The target is ferrous iron transport protein A from Actinomadura.

Target sequence: MTAQTVTEQTTDEPETDKGVATIPGAQLRLGDVIDYPHGPAAITEMAALGYLTDALGPGSVVIKHARRAPRAIAGAQDVQVLLPRPREVA

Starting nanobody, numbered straight along the chain: QVQLVESGGGLVQAGGSLRLSCAASGSISSLDNIGWYRQAPGKERELVAAILIKIGRTYYADSVKGRFTISRDNAKNTVYLQMNSLKPEDTAVYYCAASDSLTGTDYWGQGTQVTVSS

Folding the sequences together gives this model.
Amino acid sequence: MTAQTVTEQTTDEPETDKGVATIPGAQLRLGDVIDYPHGPAAITEMAALGYLTDALGPGSVVIKHARRAPRAIAGAQDVQVLLPRPREVA
Amino acid sequence: QVQLVESGGGLVQAGGSLRLSCAASGSISSLDNIGWYRQAPGKERELVAAILIKIGRTYYADSVKGRFTISRDNAKNTVYLQMNSLKPEDTAVYYCAASDSLTGTDYWGQGTQVTVSS
């Protein structure tokens, strides 16, 4: 029986999921993955509602993650997102 | 830090009503949201209704719109779910849950069983 030695490849991809960026809430977009202390979560829905500017400032959004209640994020609030960010969706 | 305790679950006939309560032991004003989720056997947990604390708006799943009402009693630091016109498909364990505004950390209650008989 021939024994096969398998060397674990650490990476062929220099840009694996290693980084975190801090961005303002106003720059969030669909598919951004927020780096929560208890686990990352991707933004699956977003809405910019007219009354948010009065309540939370310009650029504010309501975001949603899968199976969780929506969150209102102020436009100026710093948010930690995983890198690389997903491709921008217009 | 917030602790959440549900009450008010039980057995009810289809077409009936129940009112669930969620008593919070910490400040609700520091939360992004507080609301209700449910999980039936063999199904994934789903959001039912929530209050977005910072903006004072409510959210409802399509399956409960017009039948369920979420409300808040600031004096009692309590959130309610009034469930009317109950259907057998509303049978589930109902959980109160909230998200912290700074970290997004979720806090969950122990759950309360709602059973709707046909």

All structures here are predicted, and every effect on binding is computed from them rather than measured.

What happens when the binder's K54, in CDR2, becomes leucine? K54L is disfavored by the calculation. The lysine lies against L56 in a target helix, and with leucine the binder can no longer be placed reliably. A hydrophobic neighbor might seem to invite a hydrophobic residue, but the lysine's reach or charge probably matters more. The starting design remains the baseline, the best design so far, on which each mutant is built.

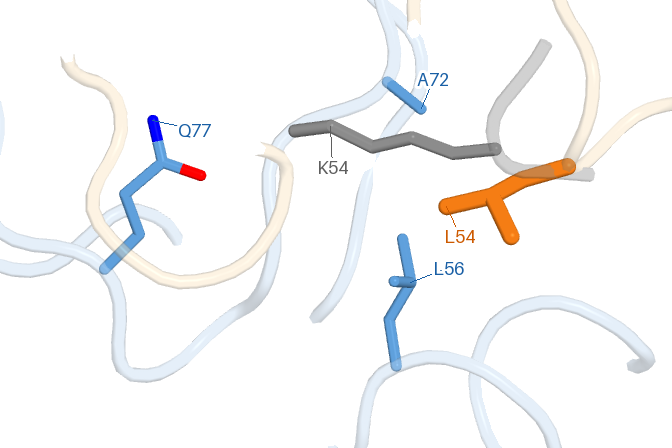
K54L with target L56, A72 and Q77, showing the old side chain in gray, the new one in orange and the target's residues in blue. The close-ups each come from a single predicted structure, whose polar contacts are dashed; the text counts only contacts that most of the models share.

Can an aromatic ring stand in for the acid in CDR1, as in D32Y? This mutant is strongly disfavored. The binder's D32 rests against R71, on a target strand, and forms a salt bridge with it. Tyrosine can stack on arginine in principle, but it cannot pair with the charge, and no dependable arrangement of the complex emerges.

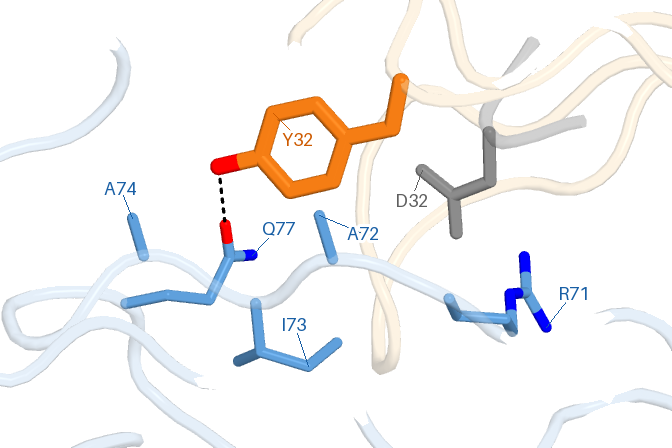
D32Y with target R71, A72, I73, A74 and Q77.

What about D32Q, which is polar and less bulky than tyrosine? The calculation strongly disfavors this too. The salt bridge to target R71 is again impossible, and the binder's placement is again uncertain. Two quite different neutral residues fare alike, which suggests that the negative charge is what counts.

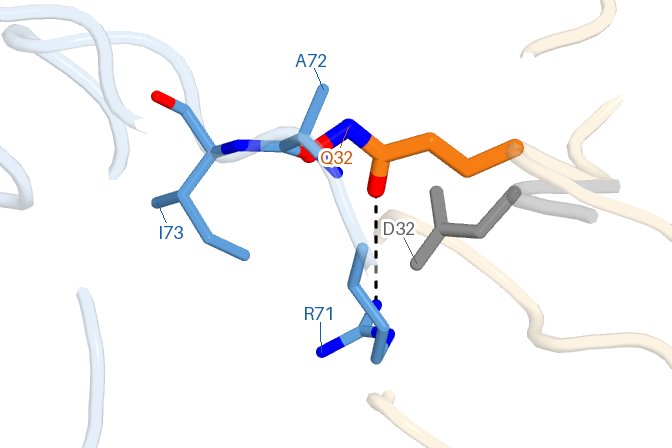
D32Q beside target R71, A72 and I73.

How does the binder fare with D106S, in CDR3? It is disfavored by a wide margin. D106 forms a salt bridge with R68 in a target loop, whereas the serine mutant has no trustworthy predicted position. A short, neutral hydroxyl is presumably a poor substitute for a carboxylate beside this arginine.

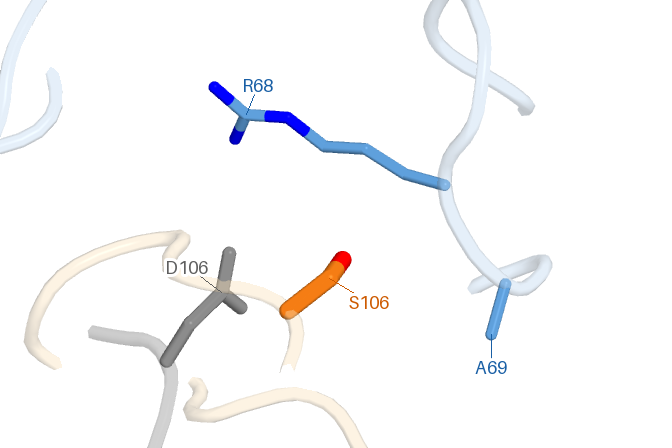
D106S with target R68 and A69.

Suppose we make R57M in CDR2: what follows? The calculation favors it, and it becomes the baseline. The arginine packed against target Y51, while the methionine only brushes target L49, Y51 and V62. Closer packing therefore does not explain the gain. More likely, this largely hydrophobic patch prefers a flexible, uncharged neighbor.

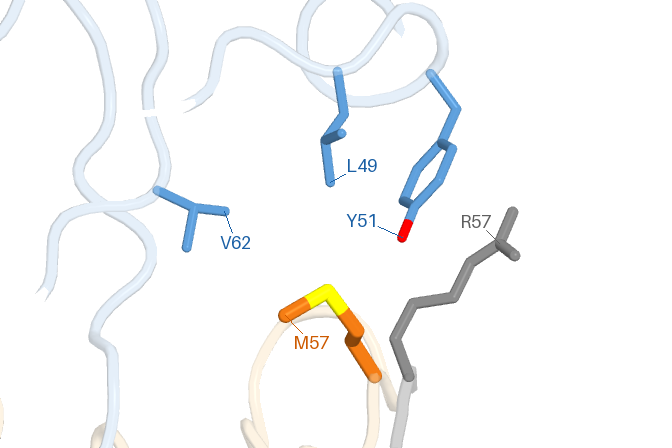
R57M with target L49, Y51 and V62.

With M57 in place, what does L102Y do in CDR3? The calculation is essentially indifferent. The leucine has no consistent contact with the target, and the tyrosine merely grazes target Q77. The ring seems to find little to do, so the baseline keeps leucine.

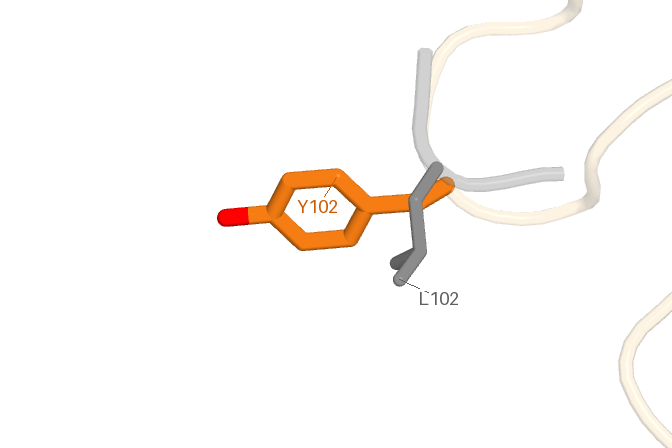
L102Y, with no target residue near enough to be drawn.

What if we reverse a charge in CDR3 with D106K? The mutant is heavily disfavored. In the present baseline D106 makes only glancing contact with target H38 and R68, yet lysine leaves the complex poorly defined. Together with the serine result, this suggests that an acid near R68 is useful even without a steady salt bridge.

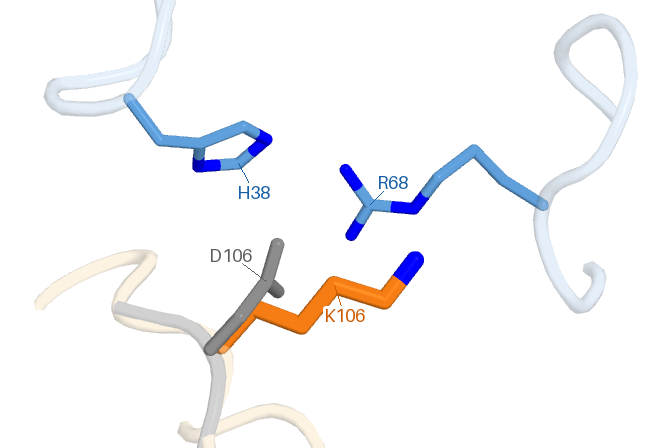
D106K laid onto the earlier design's pose, with target H38 and R68.

Does one hydrophobic residue serve as well as another in CDR2, say in I55M? No, the calculation strongly disfavors the change. The binder's I55 nestles among target Y51, L52 and L56, all helical, and A72 on a strand. With methionine there is no credible docked arrangement. The site may need the compact, branched shape of isoleucine as well as its hydrophobicity.

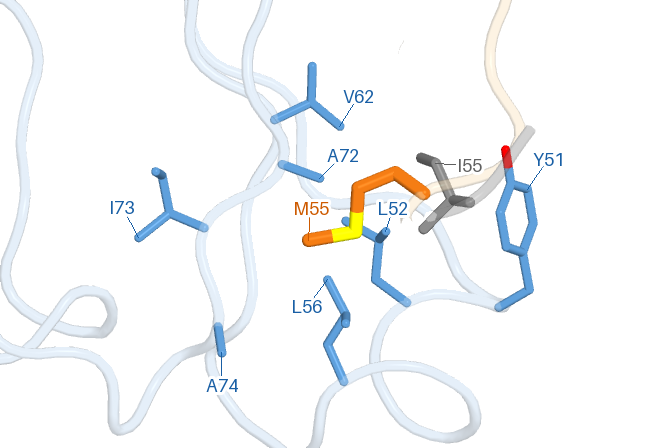
I55M laid onto the earlier design's pose, with target residues including Y51, L52, L56 and A72.

What comes of removing just a hydroxyl from CDR2, with Y59F? It is disfavored. Both rings pack against target K64 and P70, so the local contacts offer no explanation. Elsewhere, the binder's K54 loses a hydrogen bond that it makes to the backbone of target A72 in this baseline, perhaps a sign that the loop has shifted.

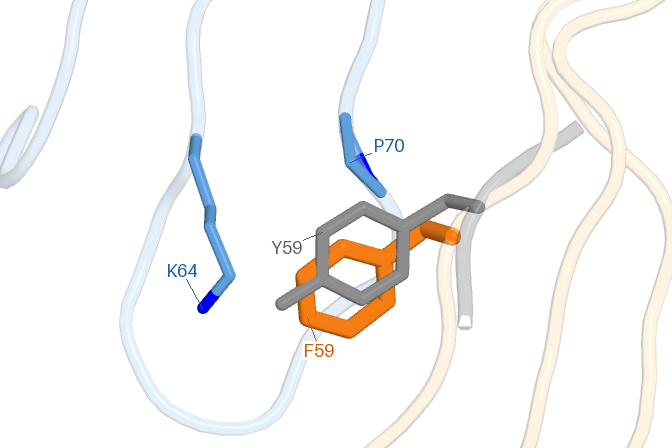
Y59F beside target K64 and P70.

How does CDR1 take N33V, which trades an amide for a hydrophobic group of similar size? The calculation disfavors it. N33 packs against target A69 and hydrogen bonds to the backbone of P70, whereas valine only skims A69, P70 and R71. The binder's D32 also stops packing against R71, and K54 loses its bond to target A72. New packing of binder L52 against A72, and of M57 against target V62, apparently cannot compensate. The amide may help hold the binder in register.

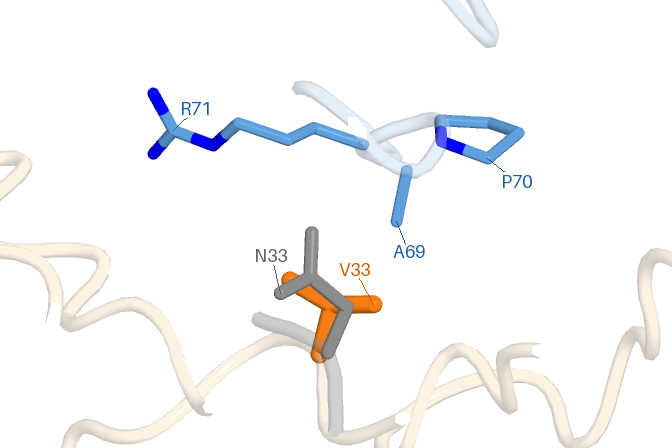
N33V with target A69, P70 and R71.

What is the effect of removing a small CDR3 side chain, as in S99G? This change is disfavored. Neither residue touches the target consistently, but over in CDR2 both the K54 hydrogen bond and the I55 packing with target A72 disappear. Glycine may loosen CDR3 and alter how the binder sits, though the contacts cannot establish that.

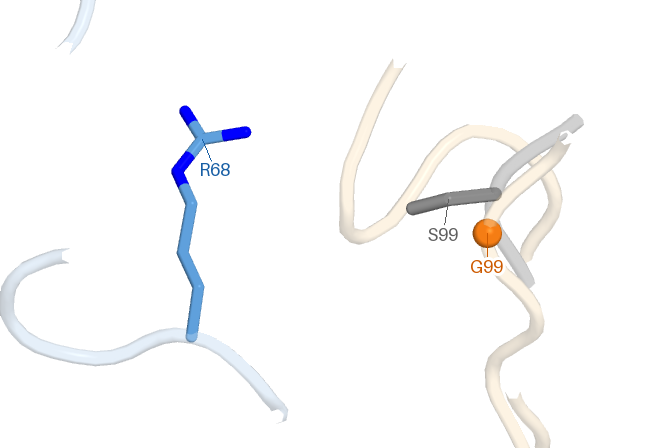
S99G with target R68.

And if the binder's position 54 keeps its charge, with K54R? The result is about even, and lysine stays. Arginine preserves the hydrogen bond to the backbone of target A72 and adds packing against L56, while binder S101 gains a backbone hydrogen bond to target Q77. Extra contacts need not mean better predicted binding. Set beside K54L, this suggests that either long, basic side chain will do.

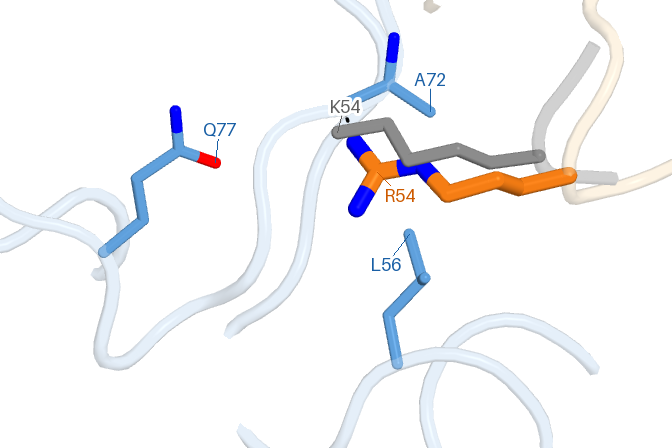
K54R with target L56, A72 and Q77.

What does an added acid do in CDR3, with T103E? It is favored by the calculation and joins R57M in the baseline. Threonine and glutamate both make only light contact with target P37, so the contacts do not account for the gain. One possibility is a general attraction to this arginine-rich face of the target. The bond from binder K54 to target A72 is lost here too, so its loss alone need not set a mutant back.

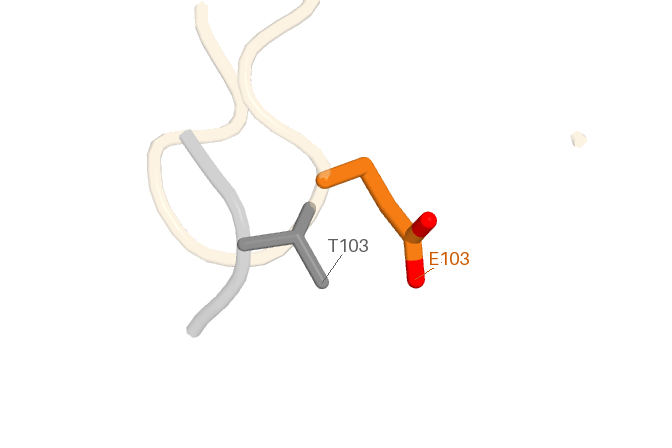
T103E, with no target residue within drawing range.

How does L102Y behave now that its neighbor is E103? This time the calculation disfavors it. The leucine now lightly touches target P37, while the tyrosine has no lasting contact, although binder E103 settles against P37. These small shifts give no clear cause, but they come with a lesson: the same change can fare differently on a different baseline.

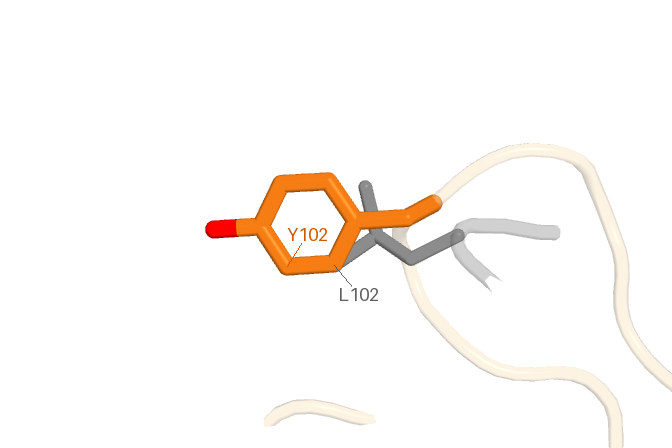
L102Y in close-up, with no target residue close enough to appear.

What if the glycine in CDR3 gains a side chain, through G104L? The mutant is disfavored. G104 makes a backbone hydrogen bond to target H38. Leucine exchanges that for packing against target Y36, and binder Y59 loses its packing with target K64. Glycine may permit a loop conformation that leucine cannot easily adopt.

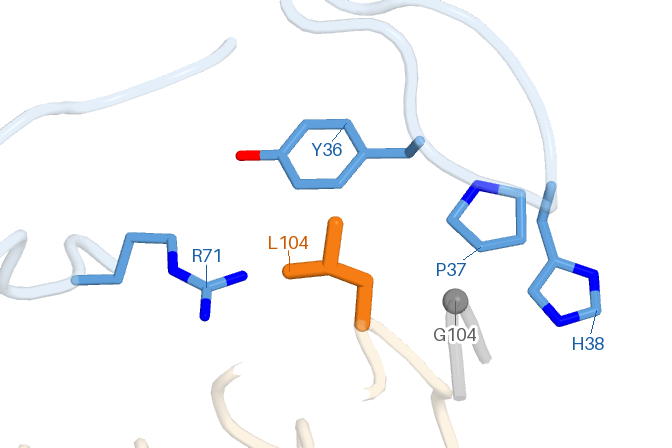
G104L with target Y36, P37, H38 and R71.

How does CDR2 respond to a proline, in I55P? The calculation disfavors it. Proline keeps the packing against target Y51 and L52 and adds a backbone hydrogen bond to Y51, but gives up isoleucine's contacts with target L56 and A72. Binder K54 now leans on L56, and M57 on target L49. Even so, the small ring seems to fill the site less completely.

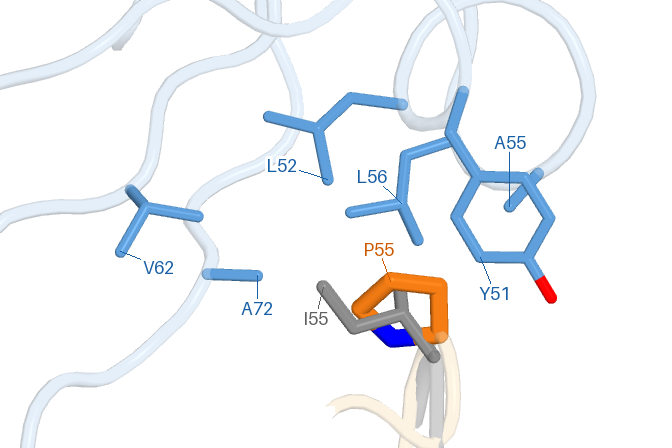
I55P with target Y51, L52, A55, L56, V62 and A72.

What about isoleucine's own isomer, in I55L? It is strongly disfavored. Where isoleucine fits against target Y51, L52, L56 and A72, leucine leaves the binder without a convincing placement. The atoms are the same, but the branch lies one carbon farther out. Since methionine also costs more than proline, this site appears to want its bulk close to the binder's backbone.

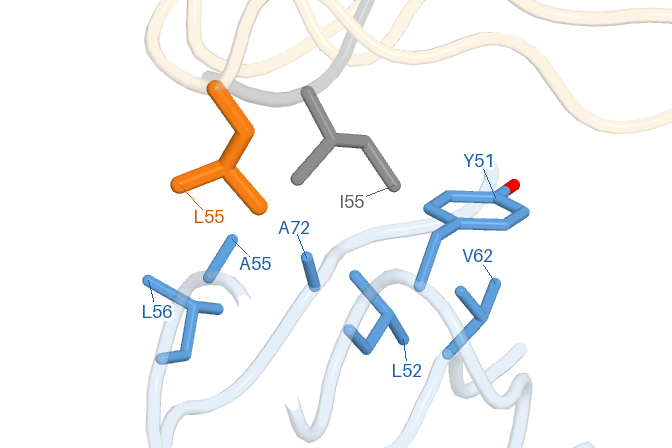
I55L with target Y51, L52, A55, L56, V62 and A72.

What happens when the binder's own L52, in CDR2, turns aromatic with L52Y? The calculation disfavors it sharply. The leucine lies against target V62, P70 and R71, and the tyrosine mutant cannot be docked with any certainty. A longer, rigid ring with a polar tip probably does not fit the space.

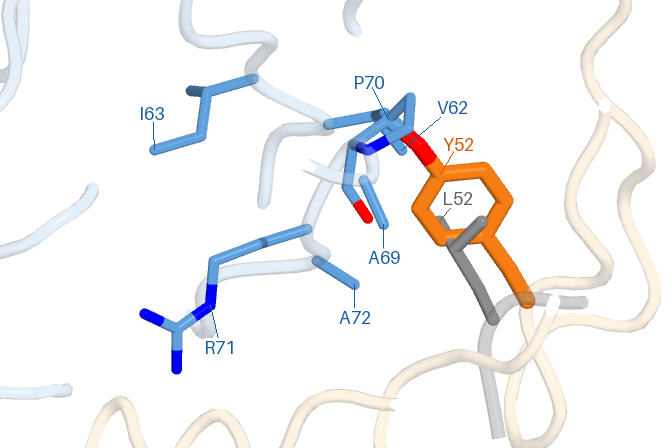
Binder L52Y with target V62, I63, A69, P70, R71 and A72.

What does one extra methylene do in CDR3, with D100E? The change is favored and enters the baseline. Neither acid makes a steady contact with the target, but the neighboring binder S99 gains a hydrogen bond to target R71. The benefit may be indirect, with glutamate adjusting the loop so that the serine can reach.

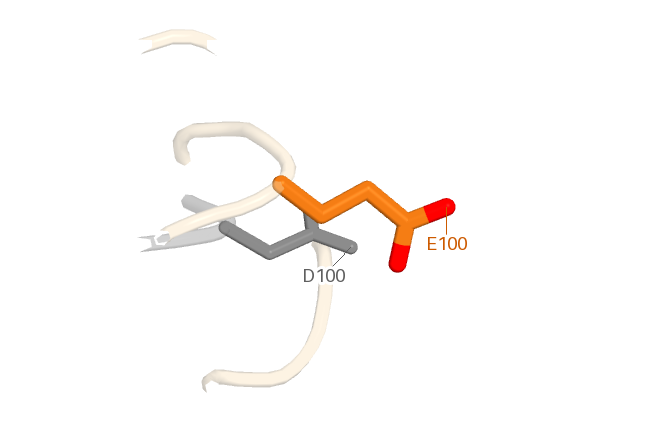
D100E, with no target residue near enough to be shown.

The best design overall carries R57M, T103E and D100E. The calculation favors it greatly over the start, though its predicted interface is only moderately confident.

Final sequence: QVQLVESGGGLVQAGGSLRLSCAASGSISSLDNIGWYRQAPGKERELVAAILIKIGMTYYADSVKGRFTISRDNAKNTVYLQMNSLKPEDTAVYYCAASESLEGTDYWGQGTQVTVSS

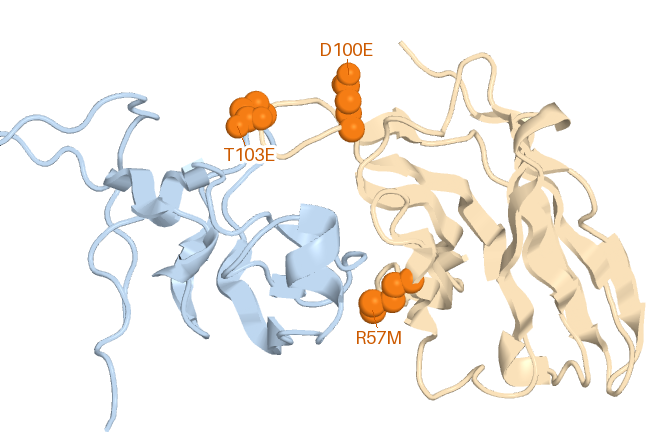
The whole final complex, with the target in pale blue, the binder in pale orange and the side chains that differ from the start as orange spheres.

So what does this target want from a binder? The predictions favor acids facing its arginines. Binder D32 pairs with target R71, and the framework's E44, never changed here, pairs with target R67. Aspartate is also strongly preferred to serine or lysine at binder position 106, although its starting salt bridge does not persist. Glutamates at 100 and 103 are favored without firm contacts of their own.

On the hydrophobic side, the predictions favor exact shapes: isoleucine at binder position 55 against target L52, L56 and A72, leucine at binder position 52 against target V62, P70 and R71, and tyrosine at 59 against target K64 and P70. Nearby in the binder, methionine is preferred to arginine at 57, while 54 does best with a long, basic side chain.

Hydrogen bonds complete the modelled interface, from binder N33 and Y37 to the backbone of target P70 and A69, and from binder S99 and T105 to target R71 and H38. Binder L47 rests on target A69, and L102 ends up packed among target Y36, R71, I73, Q77 and V79. The predictions argue against neutralizing the binder's key acids, replacing N33 or S99 with residues that lack a polar side chain, enlarging its L52 or G104, and assuming that a change as mild as isoleucine to leucine is safe.